# A nanobody against the strand edge and helices of KhpA

The surface that this nanobody covers on KhpA, a bacterial RNA-binding protein, combines the edge of a β-sheet, the helices beside it and a basic loop. Nonpolar side chains lie between sheet and helices, and glutamates sit along the edge strand and just beyond its end.

KhpA sequence: MKEFILFIVKHLVDNPDAVVVNEVDGERTVVYELRVGQGDMGKVIGKRGQTAKSIRTLLAAASAKTGKRAVLEILE

Starting nanobody: EVQLLESGGGEVQPGGSLRLSCAASGFTVSTSVMSWYRQAPGKQREWVSTIYGDGDIDYAESVKGRFTISRDNAKNTLYLQMSSLRAEDTAVYYCAKLRGIIITADGPIPIDLYWGQGTLVTVKP

Backbone model:
Amino acid sequence: MKEFILFIVKHLVDNPDAVVVNEVDGERTVVYELRVGQGDMGKVIGKRGQTAKSIRTLLAAASAKTGKRAVLEILE
Amino acid sequence: EVQLLESGGGEVQPGGSLRLSCAASGFTVSTSVMSWYRQAPGKQREWVSTIYGDGDIDYAESVKGRFTISRDNAKNTLYLQMSSLRAEDTAVYYCAKLRGIIITADGPIPIDLYWGQGTLVTVKP
């Protein structure tokens, strides 16, 4: 899933080389920490948050397979 | 280093207008998610308006039609044009730059912001 997030986000942003994804795997929750280059936050969020919501929906669906809740955090 | 410096606050009569400025350094305003917040005495800080990197804009219902957020890319400066000011608009106004969000089913929620020091707006009786 980490690699999937990385692939999608690199195609959305102006600075793909600045994109980093870290996975923090907890007991009941997996946190995906996505870092983007300055100025690229809006491109990952999309209009009214639609792009980011779509990404979260895919993460939630994939996490159902492991029984853990997925959380997406995005940092510049 | 990210720095935000608000100015333009002051005293104004009801129905009056003010323009607040936020001079930014250490990042580019025109590609950032920028917001105005305000804090009235004894109250929690509340969201006023956001401008996104693509130019999309949102306002709090309490200020729609009266406040306009904008930016000047050449000056790297965020603005809040306030008109039809009311006593309830009295507050310290803060410029903010989005640093981090968490994505919920209802969309993004800010979890980390860079803040300026604030500028006081007083609407006199």

Residues are numbered sequentially along each chain, not by an antibody scheme. At the start, the binder's CDR3 runs alongside the edge strand, with R99, I101 and I103 making main-chain hydrogen bonds to target E76, I74 and L72, respectively. CDR2 faces the loop that carries target K47 and R48.

All structures and binding effects described here are computed, not measured. Each variant is ranked against the template, the best design up to that point, and every swap is in the binder.

## I102->R

In CDR3, I102 rests against target V71 and E73 on the edge strand. According to the structural model, arginine here increases binding, and the variant becomes the template. R102 keeps both contacts and adds a salt bridge to E73. Its aliphatic stem probably stands in for isoleucine while its charged tip complements the glutamate.

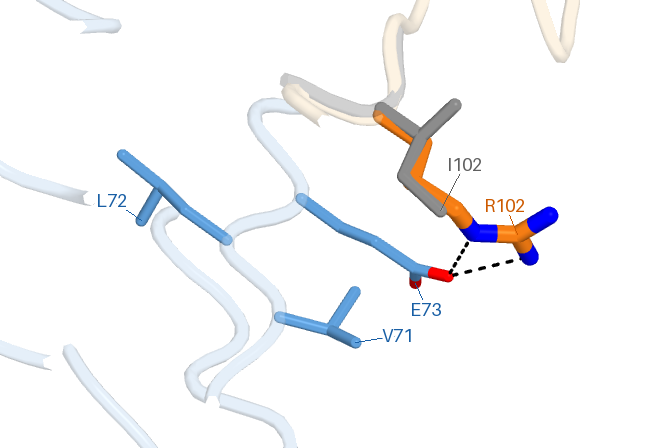
I102->R beside target V71, L72 and E73, with the old side chain in gray, the new one in orange and target residues in blue. Dashes in these pictures mark polar contacts in a single prediction; a bond that most other predictions lack is treated as absent in the text.

## L98->K

The CDR3 residue L98 has no persistent contact with KhpA in this template. With lysine in its place, predicted engagement of the target wanes sharply, so leucine stays. The variant cannot be placed reliably on the target, leaving no contacts to explain the loss. One possibility is that a charge disturbs nonpolar packing at the base of CDR3.

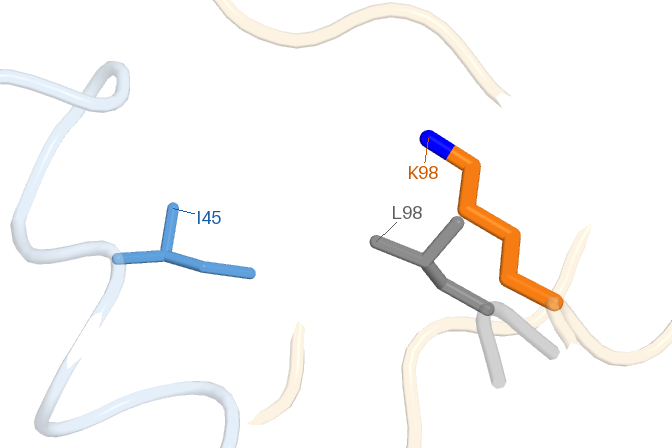
L98->K, shown with target I45.

## D54->N

In CDR2, D54 lies against target K47. The swap to asparagine is expected to leave the binder about as potent as the template, and it is not adopted. N54 only grazes K47. Since the charge can be removed at no clear cost, its attraction to the lysine probably contributes little.

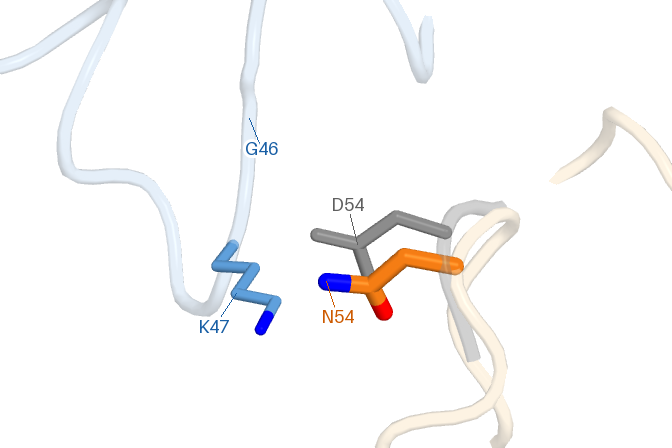
D54->N near target G46 and K47.

## I101->K

The side chain of binder I101 nestles against target I45 and I74, while its backbone pairs with I74. The computed binding outlook for lysine is strongly negative, and the template keeps isoleucine. No dependable bound arrangement emerges. A likely cause is the cost of taking a charged group out of water and placing it against two hydrocarbon side chains.

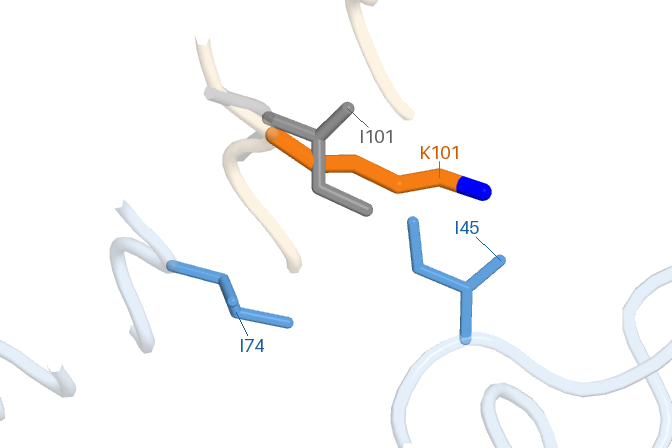
I101->K with target I45 and I74.

## D58->A

The CDR2 residue D58 forms a salt bridge with target R48. With alanine here, interaction with the target is predicted to be essentially unaffected, and the template stands. A58 makes no lasting contact with KhpA. The lost bridge may be worth little because water competes well for charged groups at a protein surface.

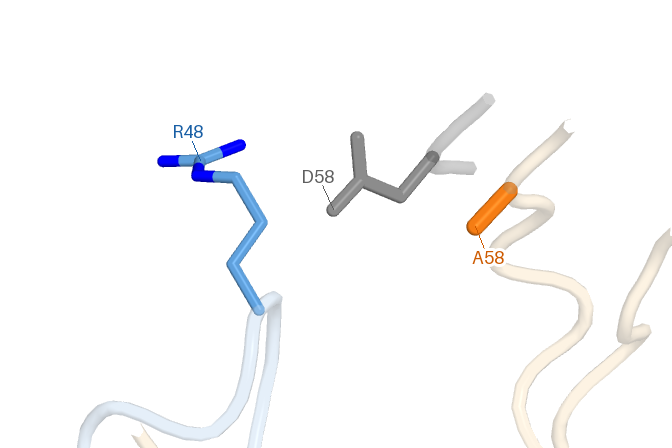
D58->A with target R48.

## G53->S

Also in CDR2, G53 makes no consistent contact with the target. In the structural model, serine increases binding, and it joins R102 in the template. S53 brushes target G42 and K43 on a helix. Such light contacts hardly explain the gain, although serine might fill a small gap or steady a loop that glycine leaves flexible.

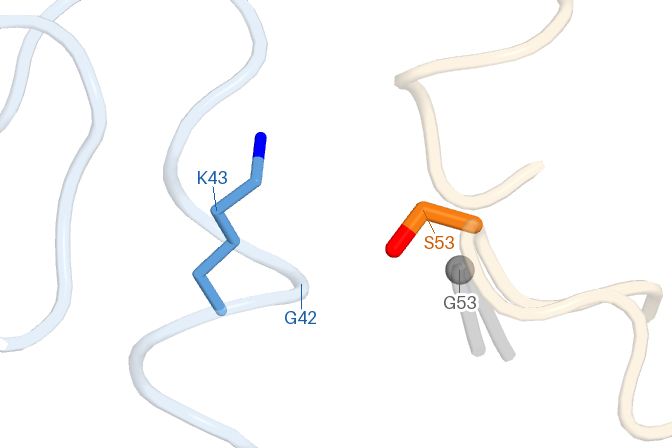
G53->S beside target G42 and K43.

## G26->D

In CDR1, the backbone of G26 hydrogen-bonds to target Q38. Modelled engagement by the aspartate variant persists nearly unchanged, and glycine is retained. D26 makes the same bond, which needs no particular side chain and may therefore be indifferent to the swap.

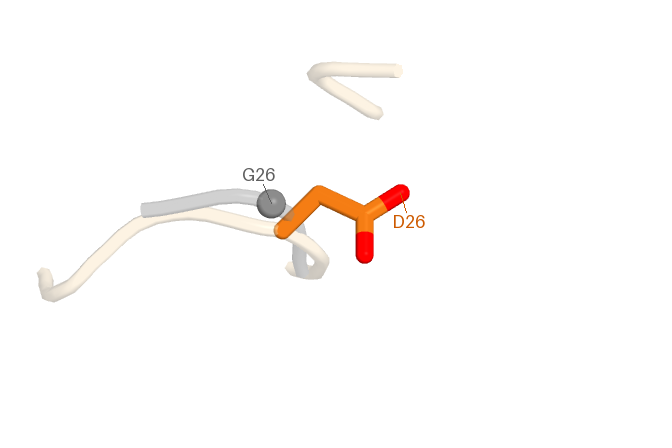
G26->D, with no target residue near enough to be drawn.

## V33->I/I103->L

In CDR1, V33 lightly touches target G42 and I45. In CDR3, I103 sits among target A52, R56, L72 and I74. Together, the swaps are predicted to render the binder about as potent as the template, and neither is carried forward.

L103 preserves the old contacts, including main-chain pairing with target L72, and adds a hydrogen bond from its backbone to R56. Binder I33 and L98 now meet target M41, while binder I101 loses it. These conservative changes seem to redistribute nonpolar contact without improving it.

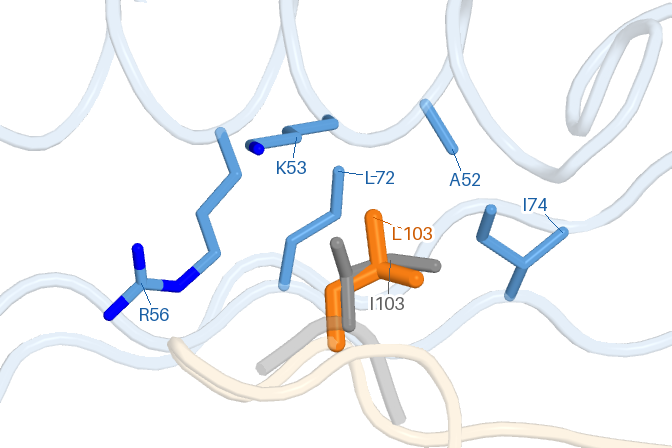
I103->L among target A52, K53, R56, L72 and I74.

## G26->Q/L98->E

Binder G26 bonds through its backbone to target Q38, and in the current template L98 skims target M41, I45 and E76. The predicted binding outlook for this pair is strongly negative, and it is set aside.

Q26 keeps the backbone bond, whereas E98 retains only a faint contact with M41. The swaps are not separated, but position 98 is the likelier cause, given that lysine there also fares badly and position 26 tolerates aspartate. A carboxylate would be poorly suited to nonpolar neighbours and a nearby target glutamate.

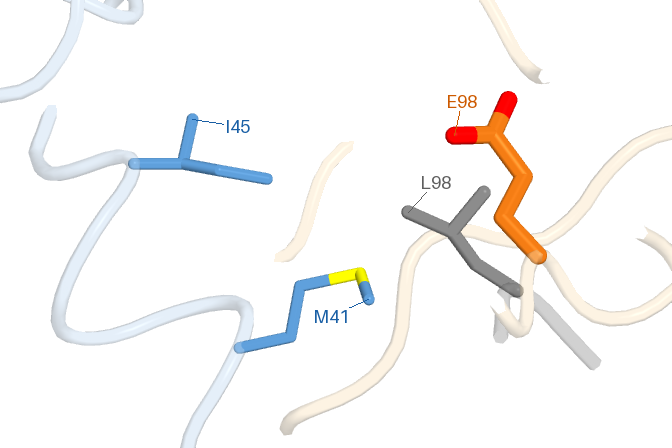
L98->E with target M41 and I45.

## I103->N

Binder I103 spans the space between target A52 and R56 on a helix and L72 and I74 on the strand. With asparagine, interaction is expected to be heavily disfavoured, so isoleucine remains.

N103 still pairs with target L72 and gains hydrogen bonds to R56 and the backbone of A52. However, it loses target I74, and binder I101 loses its packing against target M41 and I45. The new polar bonds apparently cannot repay the disruption of a hydrophobic cluster that leucine largely preserves.

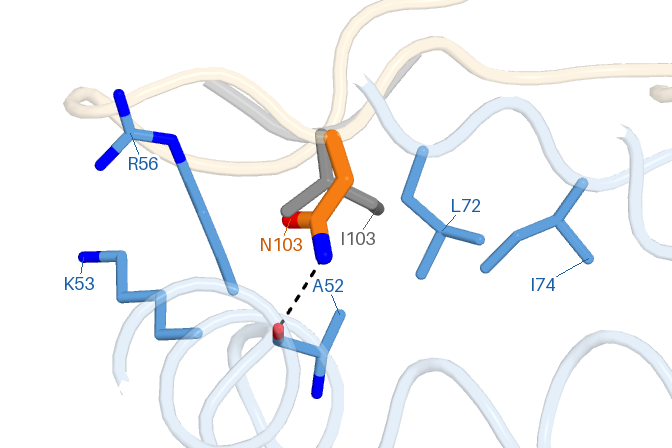
I103->N among target A52, K53, R56, L72 and I74.

## R102->I

Binder R102 lies over target V71 and E73 and forms a salt bridge with the latter. According to the structural model, restoring isoleucine decreases binding, and arginine is kept. I102 touches the same residues but cannot pair with the charge, which supports the salt bridge as the source of arginine's advantage.

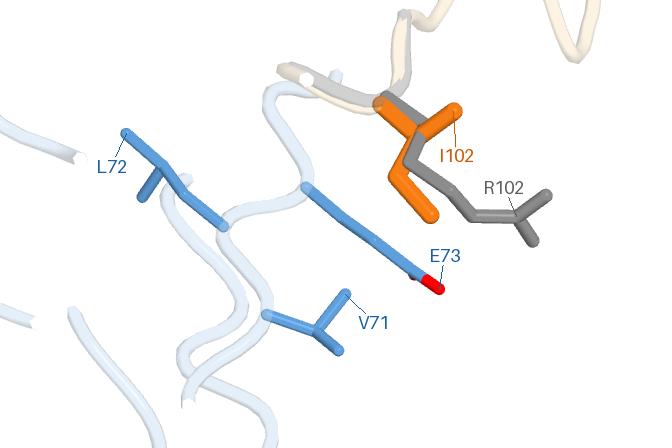
R102->I beside target V71, L72 and E73.

## T104->S

In CDR3, T104 makes only glancing contact with target R56. Predicted engagement by the serine variant holds about level, and the template is unchanged. S104 touches R56 just as lightly, while binder D56 gains contact with target R48 and binder I101 loses target M41. Threonine's methyl group appears to matter little in this template.

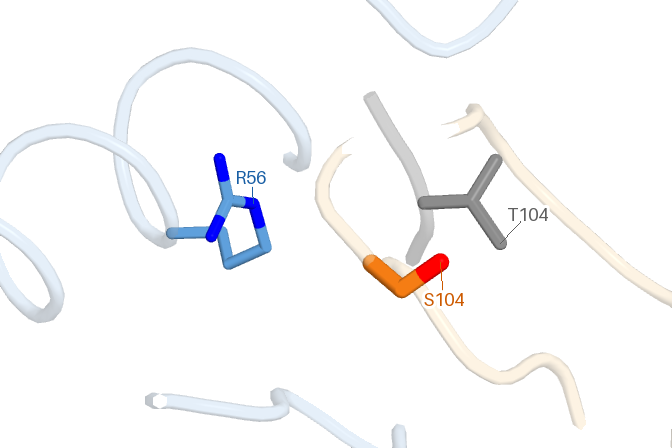
T104->S near target R56.

## D56->S/P108->I

In CDR2, D56 sits at the fringe of target K47 and R48, and in CDR3, P108 just reaches target I45 and G49. The two swaps are predicted to make the binder far more potent than the template, and both are carried forward.

S56 lies against target R48 and hydrogen-bonds to its backbone. I108 settles onto the target helix at A52, K53 and R56. Elsewhere, binder V33 and Y52 gain contact with target I45, and Y52 also with R48. In exchange, binder I101 gives up target M41, and binder I103 gives up target A52 and I74.

A small hydroxyl side chain may let CDR2 approach the loop more closely, while isoleucine may cover helix surface beyond proline's reach. Neither swap is tried alone, so the credit belongs to the pair.

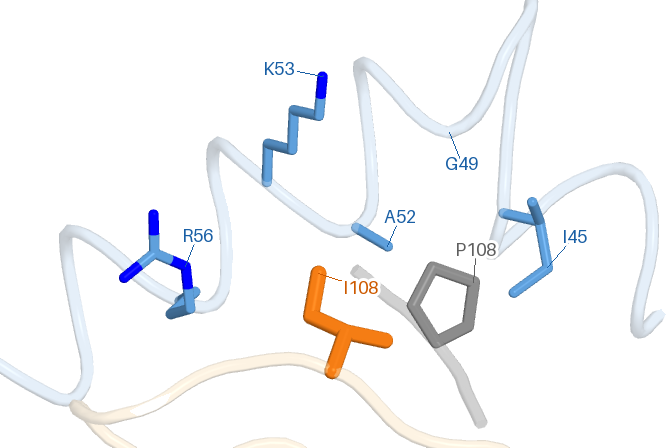
P108->I with target I45, G49, A52, K53 and R56.

## G100->Y

In CDR3, G100 is in faint contact with target M41, I74 and L75. The modelled binding outlook for tyrosine is negative, and glycine stays.

Y100 leans on target E73 and L75 and hydrogen-bonds to E73. Binder T31, S53 and I103 also gain contacts, with target G39, G42 and A52 respectively. Yet binder V33 loses target I45, and binder L98 loses both M41 and I45. Accommodating the ring plausibly shifts the binder away from nonpolar contacts worth more than those it gains.

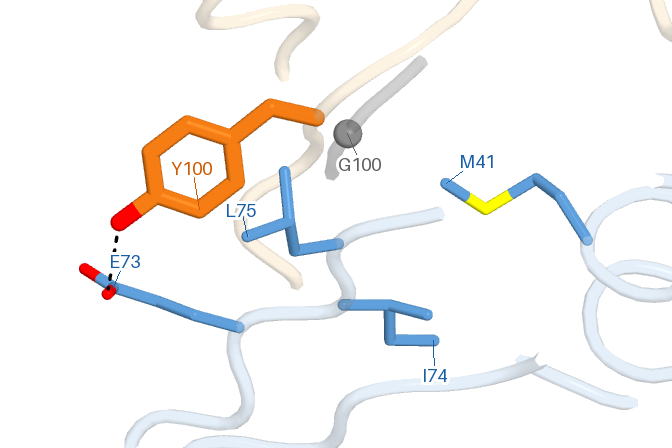
G100->Y with target M41, E73, I74 and L75.

## I101->Y

Binder I101 still lies against target I45 and I74. Under the tyrosine variant, interaction is predicted to be strongly disfavoured, and the swap is dropped.

Y101 keeps those contacts and the backbone pairing, and also reaches target M41 and A52. Binder I103 regains target A52, while binder I108 loses target R56. These changes do not readily explain so large a loss. The ring may crowd the site or bury its hydroxyl, which, alongside the lysine result, suggests a preference for a compact nonpolar side chain.

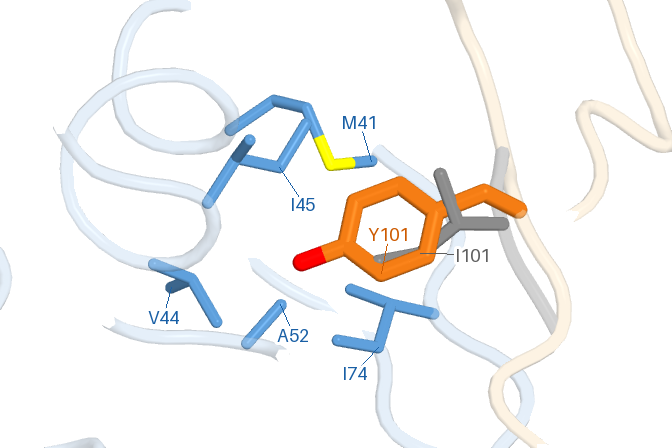
I101->Y among target M41, V44, I45, A52 and I74.

## F27->H/V33->L

In CDR1, F27 grazes target Q38 and V33 rests on target I45. In the structural model, the paired swaps decrease binding, and neither is kept.

H27 has no stable target contact, while L33 still meets I45. Binder I103 gains target A52, but binder L98 parts from target M41 and I45. Binder R99 also moves away from the like-charged target R35, which should itself be helpful. Lost packing at L98 may account for the decline, though either swap could be responsible.

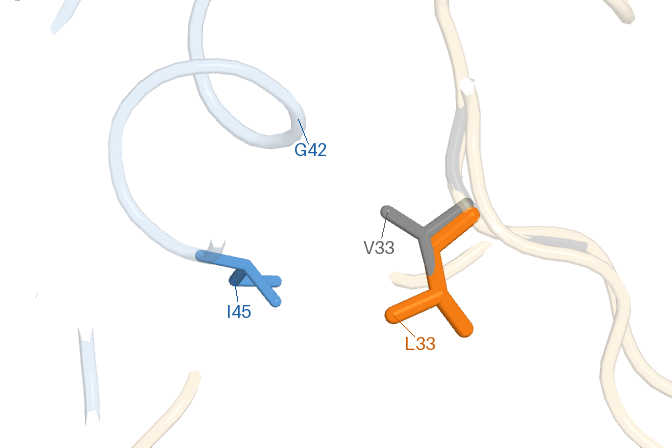
V33->L near target G42 and I45.

## The resulting design

The best design of the series carries G53->S/D56->S/I102->R/P108->I. It is predicted to bind far better than the starting nanobody, and its interface is modelled with confidence.

Final sequence: EVQLLESGGGEVQPGGSLRLSCAASGFTVSTSVMSWYRQAPGKQREWVSTIYSDGSIDYAESVKGRFTISRDNAKNTLYLQMSSLRAEDTAVYYCAKLRGIRITADGIIPIDLYWGQGTLVTVKP

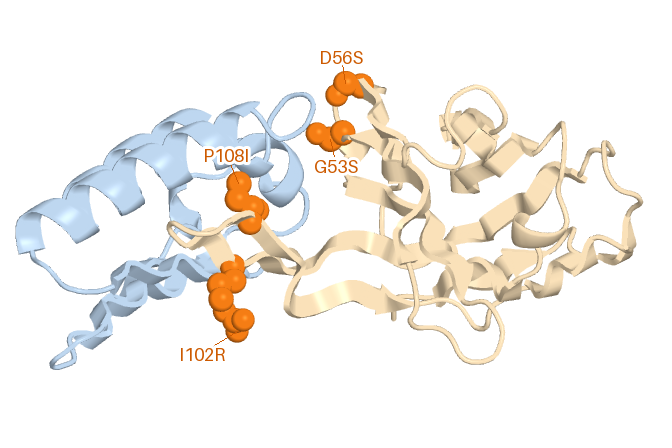
The whole final complex, with KhpA in pale blue, the nanobody in pale orange and the side chains that differ from the start as orange spheres.

## What KhpA wants from a binder

The predictions favor a CDR3 that pairs its backbone with the target's strand edge through positions 99, 101 and 103, and turns aliphatic side chains toward the helices. Isoleucine suits 101, and isoleucine or apparently leucine suits 103. Binder L98, V33 and Y52 extend this nonpolar cover around target I45. At position 102, arginine is preferred for its pairing with target E73. Binder K97 and D106 form further salt bridges with target E76 and R69, although their worth is untested.

In CDR2, the predictions favor serine at 53, and serine at 56 against target R48 when combined with isoleucine at CDR3 position 108 against the helix. The acidic side chains at binder 54 and 58 each seem dispensable where tested, despite the basic loop they face.

The changes to avoid are a charge at 98, a charged or bulky aromatic residue at 101, a polar amide at 103 and a large ring at 100. On this surface, extra hydrogen bonds appear to be poor compensation for disturbing the nonpolar fit around target M41, I45 and I74.